The target, a type 1 pili tip component from Gammaproteobacteria: MTSNLIKNMLADWEQKSTNAKEQVSTSIVLNKADLIKVDALAESYQLPAADLLANLINTALREVEVQIPYVAGTRVIRTEEGDPIYEDIGRTPGYLAAKARLKSGS

The starting design, a 72-residue minibinder: SSEEEARAAAERKRFKQVFYFLGGFMKEIVEENGLSEEETEEVIRTYLAANGITLPEVVEEATKEMMDFVSQ

The binder meets the target with two helices. Helix 1 runs across the target's Y70, an acidic strand-and-loop stretch from I77 to D88, and a helical surface carrying T92, Y95, L96 and K99. Helix 2 lies against the target's V66, Q67 and P69. All structures and binding changes here come from computer prediction, and none has been measured. Mutations always refer to the binder, and the starting design is the first lead.

## Trial 1: positions 17 and 21

With Q17S and F21H, both in helix 1, the design ranks better and becomes the current lead. Q17 hydrogen-bonds to the target's Y70 and P84 backbone and rests on I85, whereas the short serine only leans on Y70. Histidine gives up F21's packing on target I77 and I85, but stays against Y70, E87 and D88 and adds a hydrogen bond to the Y86 backbone. A polar ring may suit this spot, though the two mutations cannot be judged separately.

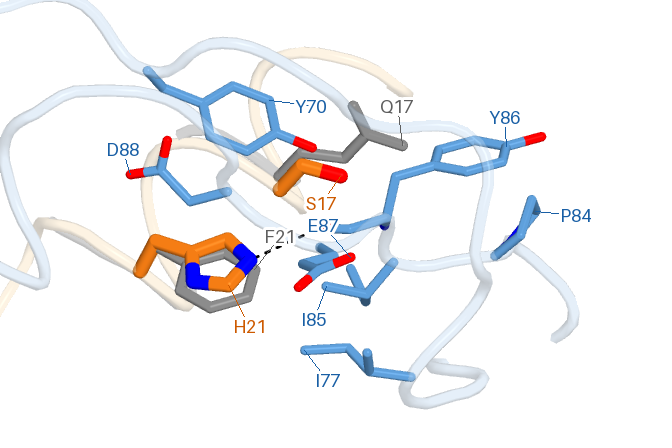
F21H and Q17S near target Y70, I77 and P84 to D88, with old side chains gray, new ones orange and target residues blue. These views use one predicted model apiece and draw its polar contacts as dashes; a bond that most other predictions lack is treated as absent in the text.

## Trial 2: position 17

S17N increases predicted affinity and is carried forward. Where serine only touches the target's Y70, asparagine hydrogen-bonds to it, packs on I85 and bonds to the backbone of P84 and Y86. An amide can both donate and accept hydrogen bonds, and this one appears to be a good length for reaching the exposed edge of the target's strand.

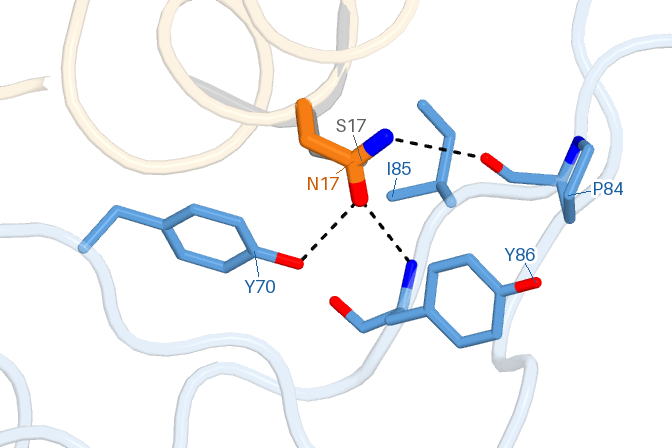
S17N with target Y70, P84, I85 and Y86.

## Trial 3: positions 17 and 43

N17R in helix 1, together with V43K in helix 2, ranks far worse, and the current lead stands. The model cannot place this binder reliably, so there are no new contacts to read. Long, charged side chains replace both the hydrogen-bonding amide and a valine that rests on target V66. Either could be responsible.

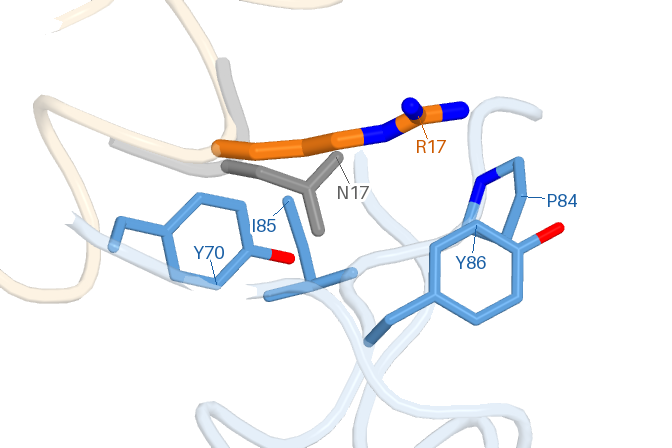
N17R with target Y70, P84, I85 and Y86.

## Trial 4: position 17

N17I alone is expected to hurt, so asparagine stays. Isoleucine still packs on the target's Y70 and I85, but its side chain cannot form hydrogen bonds. Nearby, binder R14 loses its bond to the target's Y70 backbone, and binder K16 stops packing on target D83. Hydrophobic contact apparently cannot replace what the amide supplies.

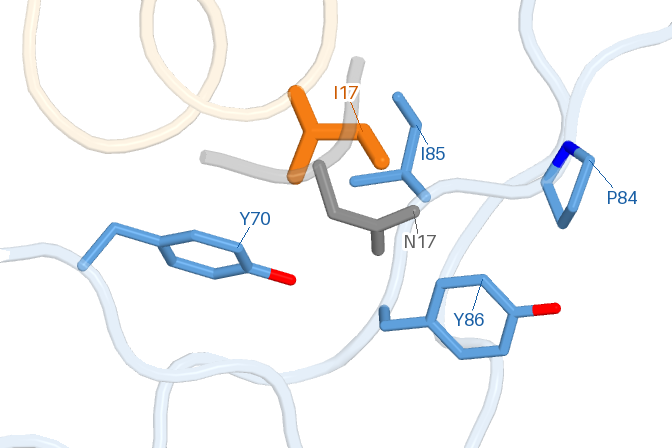
N17I with target Y70, P84, I85 and Y86.

## Trial 5: position 16

K16H, in helix 1, leaves predicted affinity about the same and is not kept. Lysine forms salt bridges with the target's E81 and D83. Histidine instead hydrogen-bonds to D83 and packs on E80 and I85, while binder H21 also comes to touch target I85. The new contacts may roughly repay the lost charge pairing.

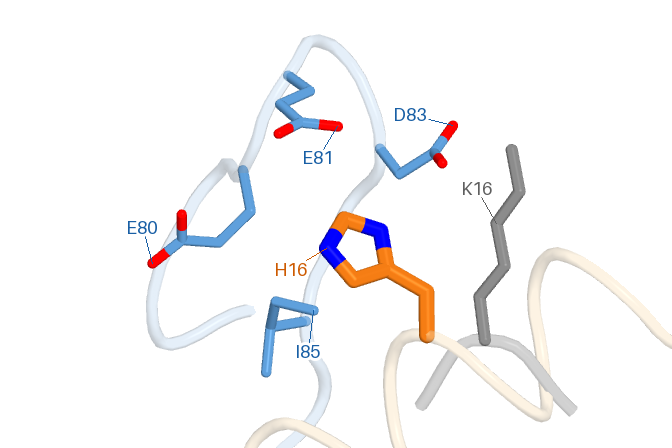
K16H with target E80, E81, D83 and I85.

## Trial 6: positions 18 and 32

The helix 1 pair V18D and E32Y ranks far worse and is dropped. No dependable bound structure emerges. In the current lead, V18 touches the target's Y70, and an aspartate there might be costly to shield from water. E32 sits awkwardly near the like-charged target E65, but also pairs with K103, a salt bridge that tyrosine cannot make. The blame cannot be divided.

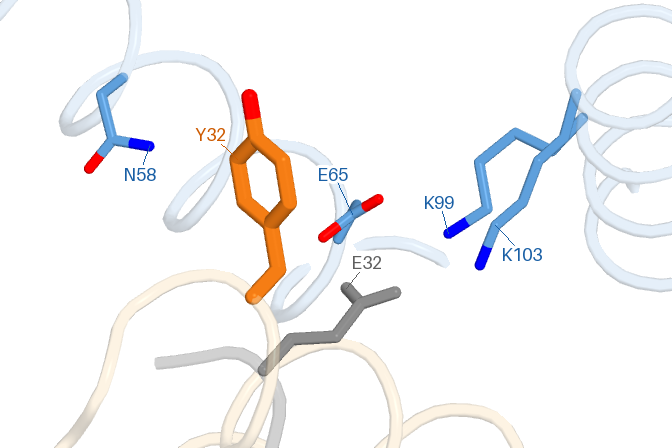
E32Y with target N58, E65, K99 and K103.

## Trial 7: positions 18, 22 and 25

Predicted affinity decreases sharply with V18F, L22M and F25W in helix 1, and none is retained. F18 only grazes the target's Y70, which valine packs against. M22 keeps leucine's partners, target Y70 and T92, and W25 keeps phenylalanine's, target E65, T92, Y95 and L96. Binder L35 loses touch with target R62. The added bulk may disturb the fit, but these modest contact changes hardly explain so large a drop.

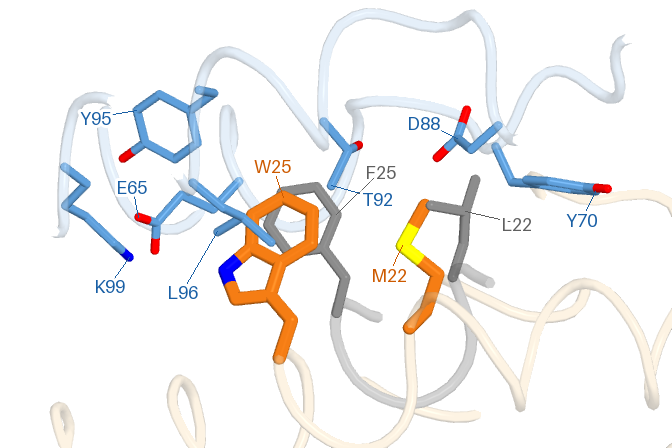
F25W and L22M with target E65, Y70, D88, T92, Y95, L96 and K99.

## Trial 8: position 51

N51F, in helix 2, is expected to hurt badly, so the current lead is unchanged. Asparagine hydrogen-bonds to the backbone of target Y70, while phenylalanine can only pack on P69 and Y70. The disturbance spreads: binder R14 and V18 lose their contacts with target Y70, and binder T46 leaves target V66. This single mutation suggests that the small amide helps seat both helices.

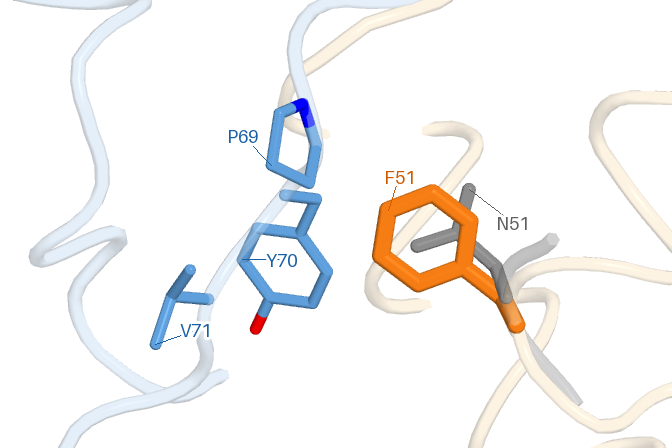
N51F with target P69, Y70 and V71, the old binder overlaid on the new pose.

## Trial 9: positions 17 and 20

Combining N17V and Y20E in helix 1 gives a design that ranks far worse and is set aside. Its position on the target is too uncertain to interpret. Valine lacks the hydrogen-bonding group of N17. Glutamate removes a ring that lies on target R78 and I85, and brings negative charge toward an already acidic stretch. Both are plausible liabilities.

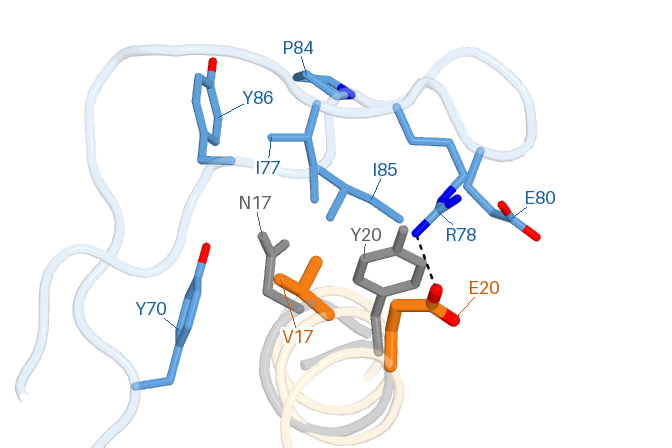
N17V and Y20E with target Y70, I77, R78, E80, P84, I85 and Y86.

## Trial 10: positions 14, 40 and 47

R14H in helix 1, with T40S and Y47R in helix 2, is expected to help, and all three enter the current lead. Y47 simply packs on target V66. Arginine keeps that contact and hydrogen-bonds to the backbone of target E65, V66 and I68, where a helix ends and its free carbonyls would welcome a positive donor. H14 packs on target Y70 in place of R14's backbone bond, and binder V18 moves off that ring. Position 40 has no lasting target contact before or after. R47 is a tempting explanation, but it is not tested alone.

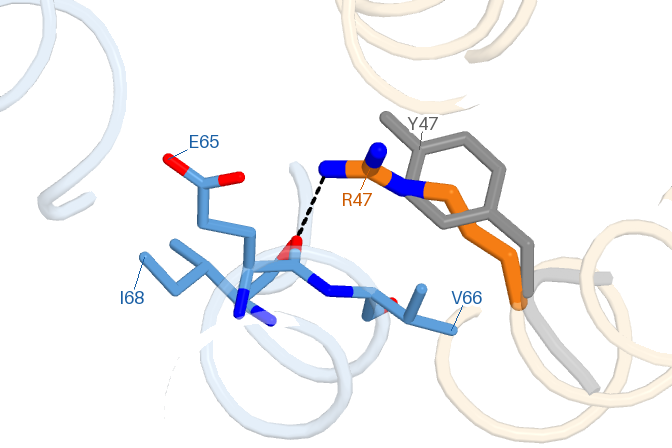
Y47R with target E65, V66 and I68.

## Trial 11: positions 22, 29 and 35

L22K and I29Q in helix 1, plus L35Y in the following loop, decrease predicted affinity and are discarded. K22 still packs on target Y70 and T92 and adds hydrogen bonds to T92 and the I68 backbone. Q29 trades packing on target E65 and V66 for a bond to the R62 backbone. Y35 has much less contact with target R62 than leucine does, although binder N33 now bonds to it.

Meanwhile, binder E28 and E32 lose their salt bridges to target K99 and K103, and binder R47 releases the target's I68 backbone. New hydrogen bonds need not be a net gain, since polar groups must shed water to form them.

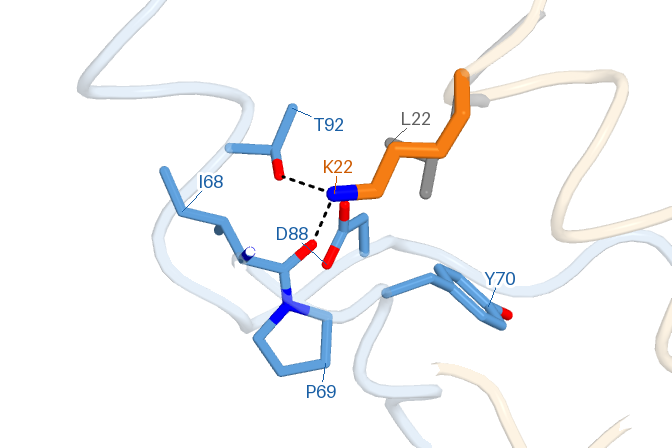
L22K with target I68, P69, Y70, D88 and T92.

## Trial 12: position 25

F25Y, in helix 1, ranks worse, and phenylalanine remains. The added hydroxyl hydrogen-bonds to target E65, and the ring still packs on E65, T92 and L96. However, it no longer touches target Y95, and the salt bridge from binder E28 to target K99 disappears. Satisfying the hydroxyl may pull the ring from a better seat.

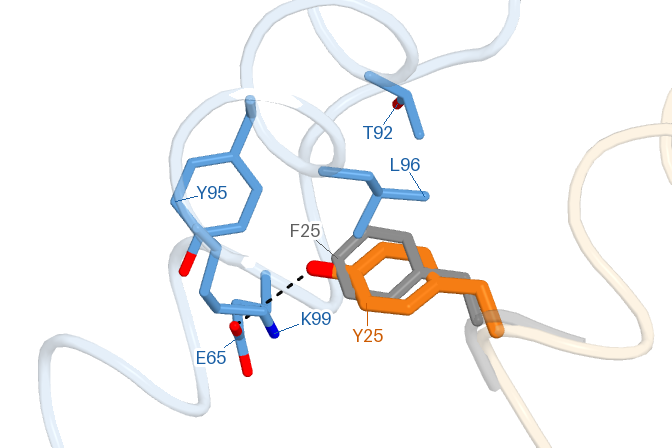
F25Y with target E65, T92, Y95, L96 and K99.

## Trial 13: positions 17, 20 and 29

Predicted affinity decreases steeply for N17I, Y20R and I29Y, all in helix 1, so the current lead holds. The model finds no convincing way to dock this variant. N17I already ranks worse alone on an earlier lead. Putting arginine beside target R78 and a bulky ring against target E65 and V66 may compound the problem.

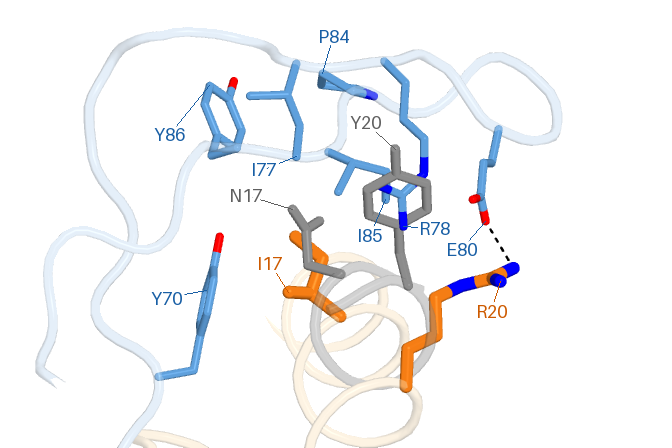
N17I and Y20R with target Y70, I77, R78, E80, P84, I85 and Y86.

## Trial 14: position 44

I44V, in helix 2, ranks about level with the current lead and is not adopted. Neither side chain has a consistent contact with the target, which probably explains why trimming one carbon matters so little.

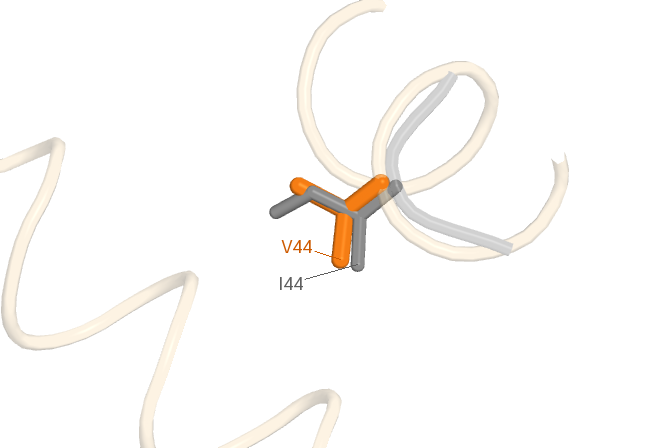
I44V, with no target residue near enough to draw.

## Trial 15: position 21

H21Y, in helix 1, is expected to hurt, and histidine is retained. Tyrosine keeps the packing on target Y70, E87 and D88 and adds I85, but loses the hydrogen bond to the Y86 backbone. The starting phenylalanine lacks that bond too, so a well-placed ring nitrogen seems to count for more here than extra surface.

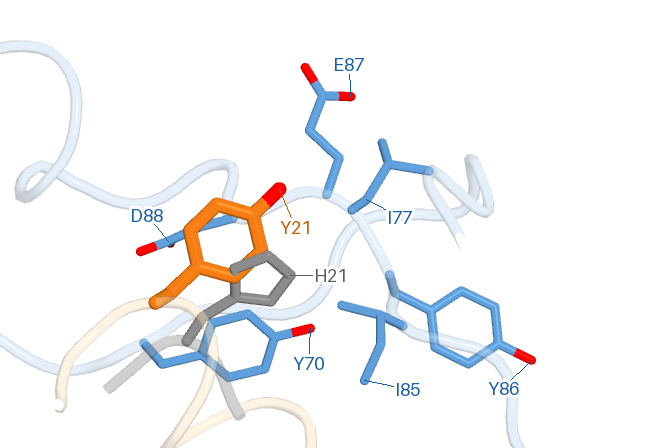
H21Y with target Y70, I77, I85, Y86, E87 and D88.

## Trial 16: positions 22, 33 and 35

With L22H and N33D in helix 1 and L35F in the loop, the design ranks far worse and goes no further. H22 keeps leucine's packing and adds hydrogen bonds to target D88 and T92. D33 still rests on target R62 and gains a salt bridge to it, but sits near the negative E65. F35 shifts from target R62 to L5, and binder I29 leaves target V66.

Elsewhere, binder V18, E32 and E42 gain contacts with target Y70, K21 and N4, respectively, and E32 moves away from target E65. Burying a polar ring or crowding like charges could be costly, but the contacts do not clearly account for the size of the loss.

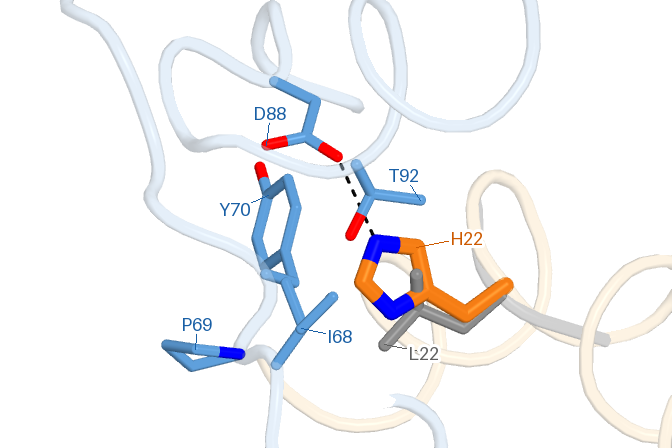
L22H with target I68, P69, Y70, D88 and T92, the old binder overlaid on the new pose.

## Trial 17: positions 26, 50 and 65

M26A in helix 1, A50V in helix 2 and E65K in the binder's helix 3 increase predicted affinity, and all are kept. Alanine at 50 scarcely reaches the target's Q67 and P69, while valine packs against both. Binder positions 26 and 65 have no persistent target contact in either design. Binder E42 now touches and hydrogen-bonds to target N4, while binder R47 loses its bond to the target's I68 backbone. Filling the gap at 50 is the most direct explanation, though indirect effects of the other mutations remain possible.

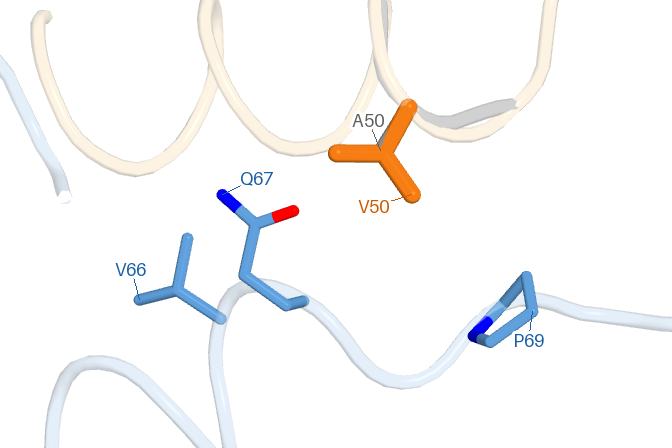
A50V with target V66, Q67 and P69, the old binder overlaid on the new pose.

## The resulting design

The design from trial 17 is the best overall. It ranks far better than the start, has a confidently predicted interface, and carries R14H, Q17N, F21H, M26A, T40S, Y47R, A50V and E65K.

Its sequence: SSEEEARAAAERKHFKNVFYHLGGFAKEIVEENGLSEEESEEVIRTRLAVNGITLPEVVEEATKKMMDFVSQ

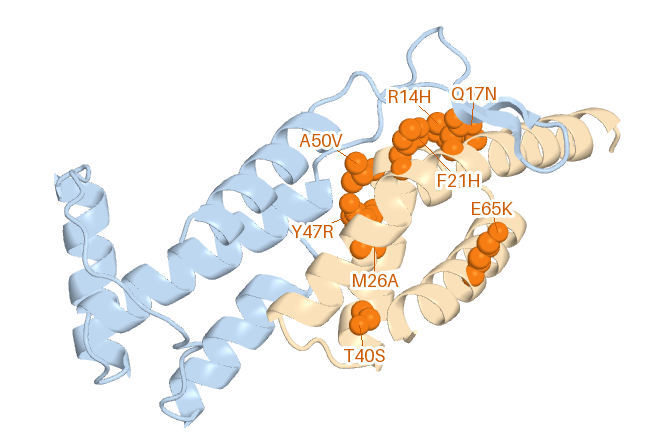
The whole final complex, with the target pale blue, the binder pale orange and side chains that differ from the start as orange spheres.

## What this target wants

The predictions favor compact polar side chains that reach the target's backbone around Y70 and P84 to Y86. Binder N17, H21 and N51 fill this role, and a single greasier or larger replacement ranks worse at each. Beside them, binder H14 and L22 pack on target Y70, and Y20 covers target I77, R78 and I85.

Toward the target's helices, the predictions favor well-fitted nonpolar packing. Binder F25 sits on target T92, Y95 and L96, and ranks better than tyrosine. Binder V43, T46, R47 and V50 line target V66 to P69, although the evidence for R47 and V50 comes from combined mutations, and R47's backbone hydrogen bonds are absent from the final model.

Complementary charges line the edges. Binder K16 faces target E81 and D83, with histidine ranking about as well, and binder E28 and E32 pair with target K99 and K103.

The clearest thing to avoid is trading a backbone hydrogen bond at 17, 21 or 51 for hydrophobic bulk. More tentatively, because the mutations come in groups, the predictions disfavor charge at 17, 18, 20 or 43, polar residues at 22, and larger rings at 18, 25, 29 or 35.